# Nanobody mutations against a Hyphomicrobiales N-acetyltransferase

Target, an N-acetyltransferase from Hyphomicrobiales: MNITHEEQPAGGRYIVDIDGHVAEMTYTRKSPELISIDHTGVPDALRGKGIAQALAEFAVKQARSGGWKIIPRCSFFQAQVERHPDWQDIVSR

Starting nanobody, numbered sequentially along its chain: QWQLVESGGGLVQAGGSLRLSCTASGFTVSNHRMGWYRQTAGNEREWVAFILPSGLLLYADSVKGRFTISRDNAKNTVYLQMNSLKPEDTAVYYCAAAAPGKSSMSWGQGTPVTVSS

Here is the predicted structure of the unmutated complex.
């Protein structure tokens, strides 16, 4: 599964594109140390493939690599945080 | 062994320019989130400008269009070009680095900048 990253100063998104069907996880950048994950969207054509989980895992990996923390504002990401006690080091709030 | 050495601070008239330098030893600047904070007396440090390992540049709203951060990997140095300086930019400027996979920052000792009216 190939995840790409659109990165801008004010925020960005993590993207999976399969045959023109686009899944995404979007974030706002609050500072060099902090982002908020605001939305997760998986089109019906891509459901049941674990894509939203892969996007959440990628976001955590990026936070660890980049040295920032995540505010989980997206309900999907909030649920993933509850299921992953090992993500506490990069979760804010 | 990690060291960040700032230079380039000083006294300048409002409207003037200064270029701050931060040379790193013990690590490679391109592998780190690198940047600048500043602090006035009685206040918390505030972030000013950062360059991410990806090359993405981040600026605080108060300095956008006036300050430019850059990275010279051959010299292992990060620069802050400060143009159109205002008295409000008077502060001690700190170089800061965060390694991949770490949430804590390493700091330089600071370089004072005074902008006179």
């Amino acid at each position: 599964m190939n995840i790409t990253h659109e990165e801008q100063p004010a925020g960005g998104r993590y993207i999976v594109d399969i045959d023109g069907h686009v899944a995404e996880m979007t974030y706002t950048r609050k500072s060099p140390e902090l982002i908020s994950i605001d939305h997760t969207g998986v089109p019906d054509a891509l459901r049941g493939k674990g894509i939203a989980q892969a996007l959440a895992e990628f976001a955590v990996k990026q936070a660890r690599s980049g040295g920032w923390k995540i505010i989980p504002r997206c309900s999907f990401f909030q649920a993933q945080v509850e299921r992953h006690p090992d993500w506490q080091d990069i979760v804010s709030r | 062994q990690w060291q960040l050495v700032e230079s380039g601070g000083g006294l300048v008239q409002a409207g003037g320019s200064l270029r701050l330098s931060c040379t790193a030893s013990g690590f490679t600047v391109s592998n780190h989130r690198m940047g600048w904070y500043r602090q006035t007396a009685g206040n918390e440090r505030e972030w000013v400008a950062f360059i991410l390992p990806s090359g993405l540049l981040l600026y605080a709203d108060s300095v956008k269009g006036r300050f430019t951060i850059s990275r010279d990997n051959a010299k292992n140095t990060v620069y802050l070009q400060m143009n159109s300086l205002k008295p409000e930019d008077t502060a001690v400027y700190y170089c800061a680095a965060a390694a991949p996979g770490k949430s804590s920052m390493s700091w330089g000792q600071g370089t004072p900048v005074t902008v006179s009216s």

All structures and binding outcomes here are computed predictions, not measurements.

## L58N/A98S

How does the nanobody fare with L58N in CDR2 and A98S in CDR3? It ranks worse than the starting design, which remains the current lead. L58 rests against target P9, R29 and P32, while A98 makes no lasting contact. Lost leucine packing may be the cost, but the variant cannot be placed reliably.

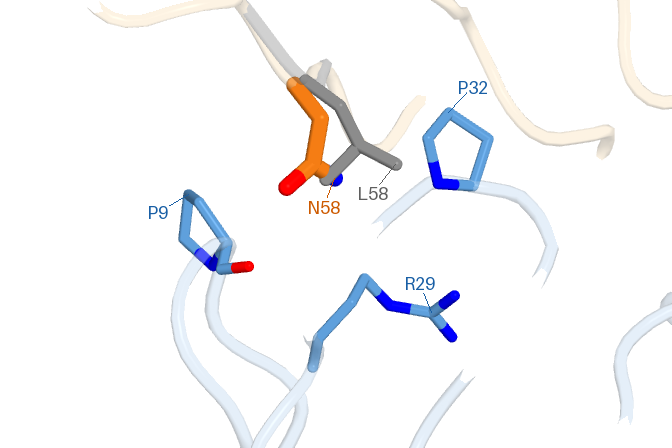
L58N overlaid on the lead's pose near target P9, R29 and P32, with the old side chain gray, the new one orange and the target blue. In every panel, a dashed line is a polar contact in that particular model; some don't hold up in repeat predictions, and the text doesn't count them.

## R33W/L58D

What about R33W in CDR1, together with L58D? The pair is expected to hurt. Binder R33 hydrogen-bonds to the backbone of target P32, G66 and G67, a network tryptophan is unlikely to reproduce. With no dependable pose, neither mutation's contacts can be read.

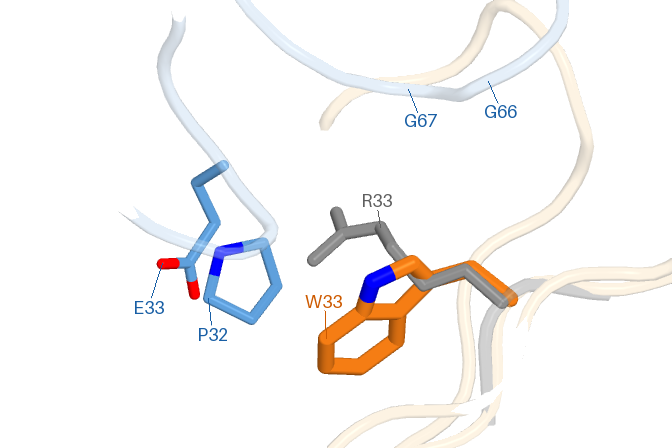
R33W overlaid near target P32, E33, G66 and G67.

## G101A/K102D

What does G101A/K102D do in CDR3? It is predicted to diminish binding. G101 forms a backbone hydrogen bond with target R64, and K102 grazes target R64 and G67. Alanine might restrict the loop shape behind that bond, though the variant's placement is uncertain.

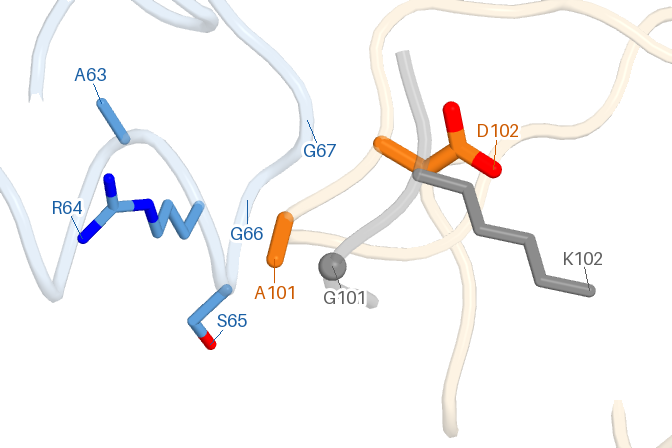
G101A/K102D overlaid beside target A63 through G67.

## R33L/L58N

How does R33L/L58N compare with the current lead? It ranks worse and has no reliable pose. Leucine's side chain cannot replace the hydrogen bonds from binder R33 to the target backbone, which may contribute.

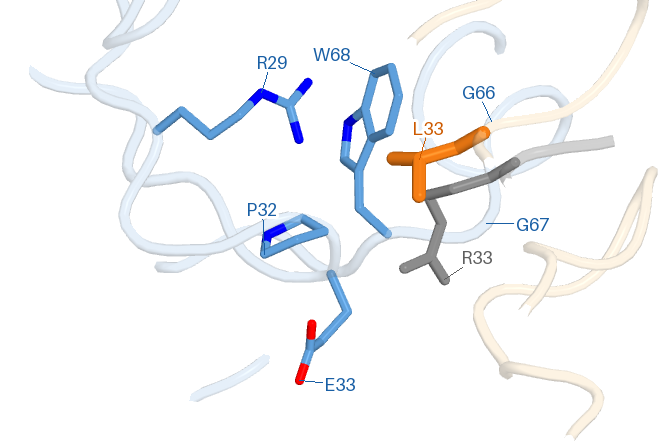
R33L near target P32, G66 and G67.

## L58N/K102N

And L58N paired with K102N? This ranks far better and becomes the current lead. N58 gives up leucine's contacts with target R29 and P32, but stays against P9 and hydrogen-bonds to its backbone. N102 trades lysine's faint contacts for packing against target D89 and I90. Binder Y37 also gains packing with target E33, and binder F50 with target R29.

Asparagine's amide plausibly suits the exposed target backbone. Still, both earlier pairs containing L58N rank worse, and neither mutation is tested alone, so the credit belongs to the pair.

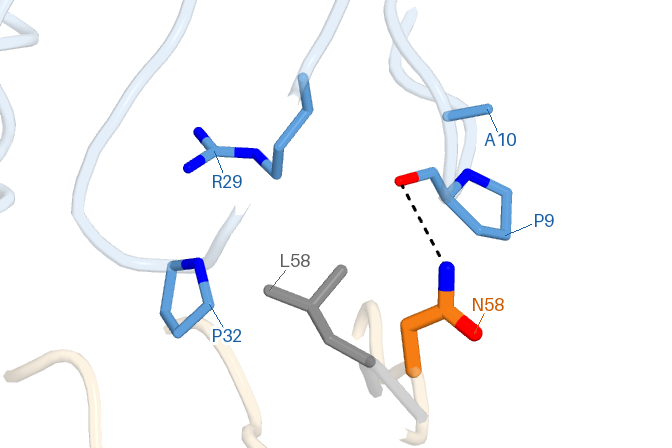
L58N beside target P9, A10, R29 and P32.

## S54N/N102R

What follows from S54N in CDR2 with N102R? The pair is predicted to destabilize the complex greatly, leaving no trustworthy pose. Binder S54 hydrogen-bonds to target E7, and binder N102 lies against target D89 and I90. Longer side chains may fit these spots poorly.

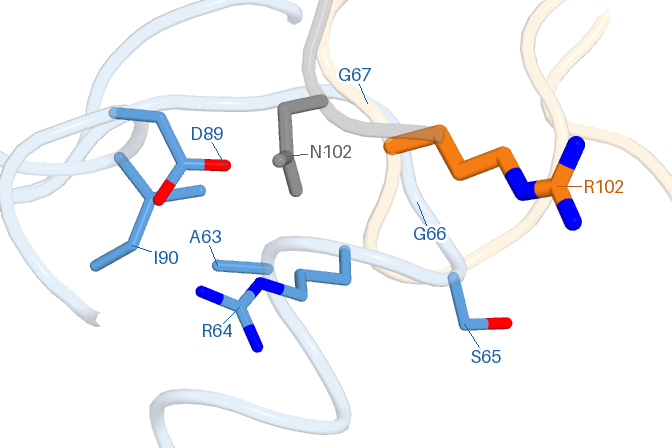
N102R overlaid near target R64, G67, D89 and I90.

## L52E/N102H

Does L52E in CDR2, with N102H, help or hurt? It is expected to hurt badly. L52 lightly brushes target E7, R29 and W68. Glutamate could be repelled by target E7 or attracted to R29, and without a credible pose the cause stays open.

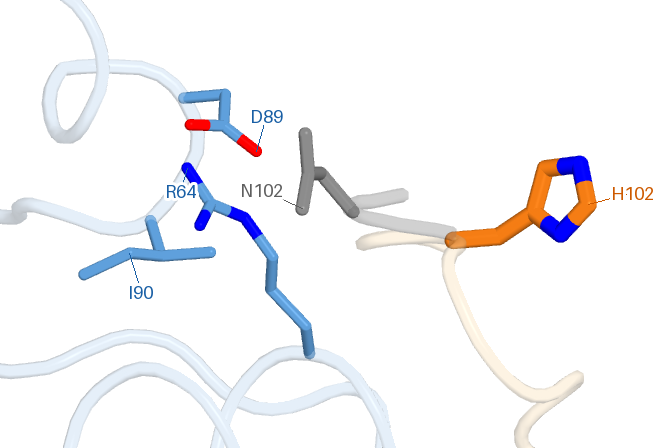
N102H near target R64, D89 and I90.

## L52Y/N102W

How do aromatic residues fare at the same positions? L52Y/N102W ranks far worse. The rings may be awkward replacements for leucine near target R29 and asparagine near target D89 and I90, but their contacts are unresolved.

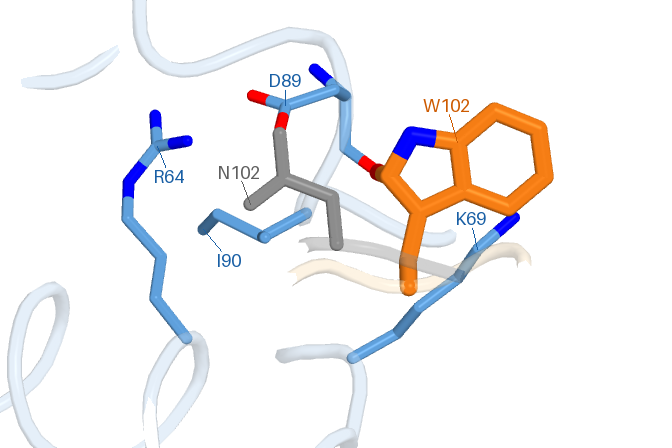
N102W near target R64, K69, D89 and I90.

## L56H/N102G

What happens with L56H in CDR2 and N102G? Predicted binding diminishes sharply, and no firm pose emerges. L56 lies along target E7, Q8 and P9. Polar histidine may match that surface less well, while glycine removes the side chain at binder position 102.

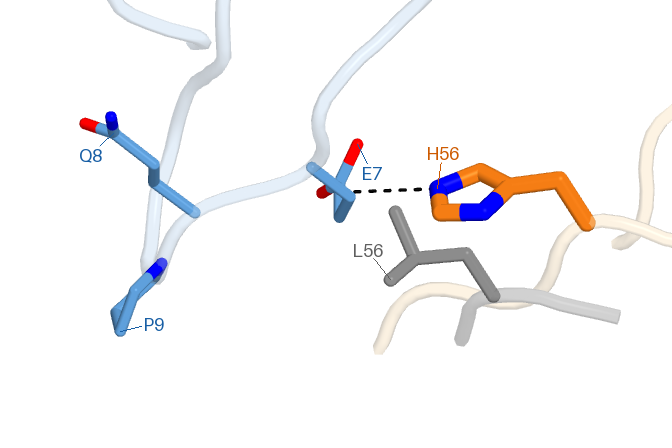
L56H beside target E7, Q8 and P9.

## S54L/L56R

Where does S54L/L56R rank? Far worse than the current lead. Leucine lacks the hydroxyl that binder S54 offers target E7, and arginine puts a flexible, charged chain where binder L56 packs. Either could matter, as the variant's position is unsettled.

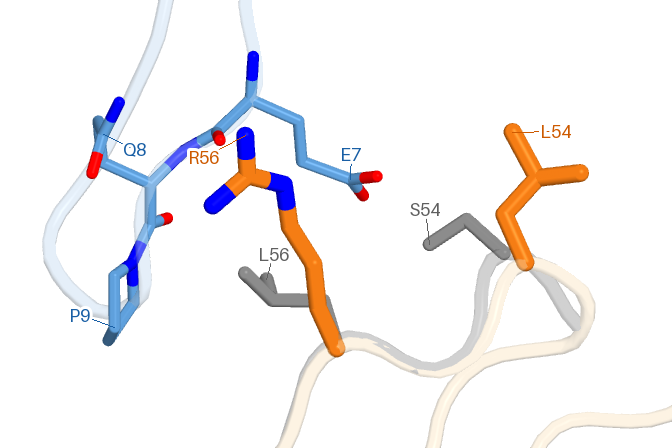
S54L/L56R overlaid beside target E7, Q8 and P9.

## P53R/A99N

What is the effect of P53R in CDR2 and A99N in CDR3? Together they are predicted to stabilize the complex, and both join the current lead. Neither original residue contacts the target steadily. R53 now hydrogen-bonds to and packs against S65 in a target helix, while N99 skims target R64 and G67.

Binder F50 also gains contact with target S31, and binder S103 with target K69. Arginine's reach is a plausible contributor, though its effect is not isolated.

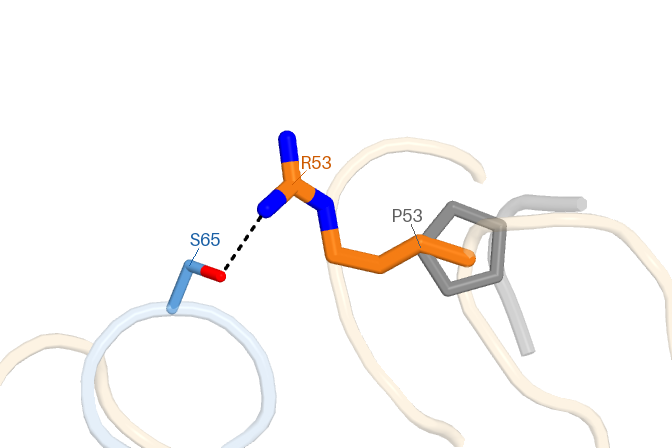
P53R beside target S65.

## F50I/S54N

How does F50I/S54N, within CDR2, compare? It ranks far worse, with no convincing pose. The F50 ring spans target R29, S31 and P32, a surface isoleucine may cover poorly. S54N could also disturb the hydrogen bond to target E7.

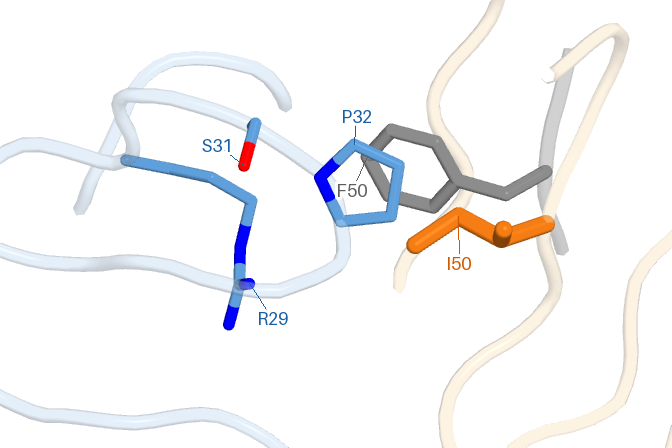
F50I near target R29, S31 and P32.

## R33L/N102R

What comes of R33L/N102R? It is predicted to diminish binding greatly. L33 still touches target P32 but loses arginine's hydrogen bonds to the backbone of P32, G66 and G67. In the current lead N102 only grazes target R64 and G67, and R102 holds no steady contact.

Binder R53 also loses its bond to target S65. New packing by binder Y37, L52 and P100 apparently cannot make up for the missing hydrogen bonds.

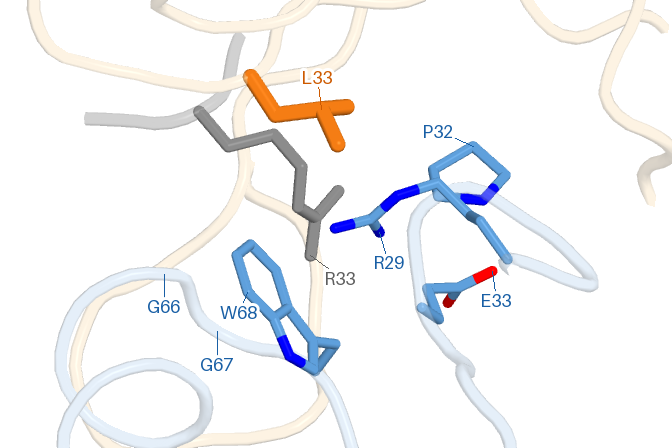
R33L beside target P32, G66, G67 and W68.

## R33Y/R53H

What if R33Y/R53H replaces these arginines with rings? A large destabilization is predicted. Tyrosine and histidine can form hydrogen bonds, but may lack arginine's reach and geometry toward the target backbone and target S65. The pose is too uncertain to confirm this.

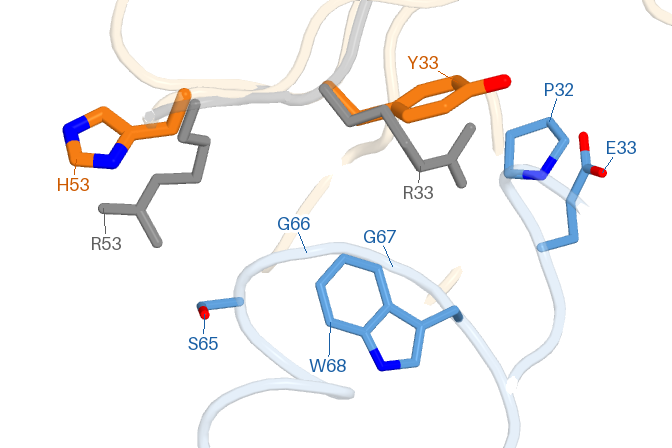
R33Y/R53H overlaid near target P32, S65, G66 and G67.

## L52F/N102Y

How does L52F/N102Y fare? It is expected to hurt substantially. In the current lead, L52 sits against target R29, and N102 has only slight contact. Aromatic bulk may again be hard to accommodate, although no reliable placement shows a clash.

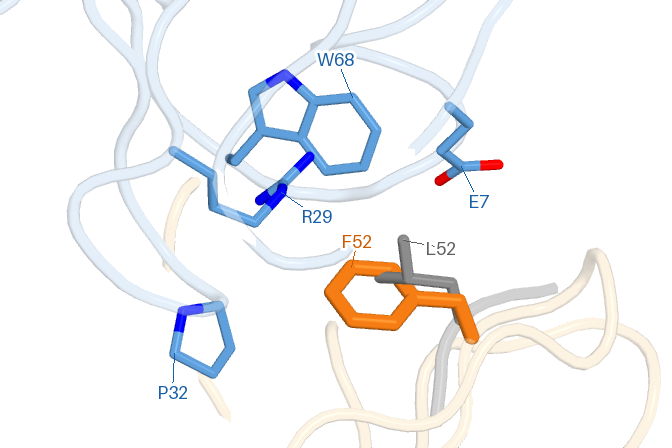
L52F near target E7, R29, P32 and W68.

## L56N/G101E

Where does L56N/G101E stand? It ranks far worse. N56 exchanges leucine's packing along target E7, Q8 and P9 for a hydrogen bond to the E7 backbone. E101 loses glycine's backbone bonds to target R64, and binder S103 leaves target K69. The new bond, and added contact between binder L52 and target E7, seem insufficient compensation.

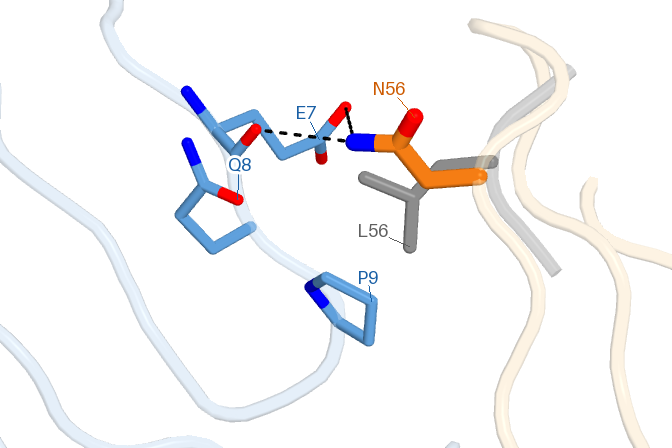
L56N beside target E7, Q8 and P9.

## R53L/L56W

What does R53L/L56W do? Predicted binding drops steeply. L53 scarcely reaches target S65, losing arginine's hydrogen bond, while W56 covers the same target residues as leucine. This suggests the lost bond matters, but tryptophan's size may also carry a cost.

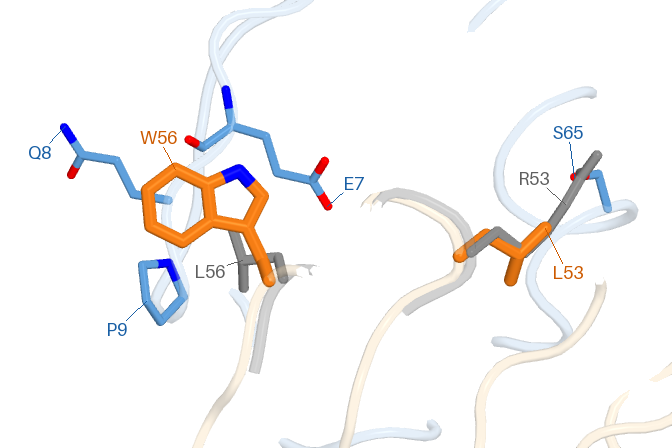
R53L/L56W near target E7, Q8, P9 and S65.

## What this target wants from a binder

The best design carries P53R/L58N/A99N/K102N and ranks far better than the start, with moderate confidence in its predicted interface.

Its sequence: QWQLVESGGGLVQAGGSLRLSCTASGFTVSNHRMGWYRQTAGNEREWVAFILRSGLLNYADSVKGRFTISRDNAKNTVYLQMNSLKPEDTAVYYCAAANPGNSSMSWGQGTPVTVSS

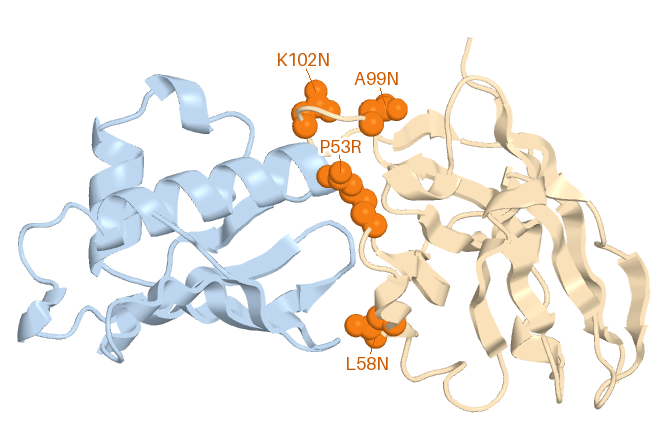
The final complex, with the target pale blue, the binder pale orange and side chains that differ from the start as orange spheres.

The predictions favor hydrogen bonds to the target's backbone, from binder R33 to target P32, G66 and G67, from binder N58 to target P9, and from binder G101 to target R64. They also favor a long donor, arginine, at binder position 53 for target S65, and a small hydroxyl at position 54 for target E7.

For packing, they favor aromatic F50 over target R29, S31 and P32, with leucines at binder positions 52 and 56 against target R29 and E7 through P9, respectively. Framework Y37 and W47 and CDR3 S103 add contacts but are never varied. Asparagine is the preferred residue among those tried at binder position 102, although its slight final contacts do not explain why.

The predictions disfavor replacing binder R33, F50, R53, S54, L56 or G101, and placing aromatic or charged residues at positions 52 and 102. Because every trial pairs mutations, these preferences for individual positions remain inferences.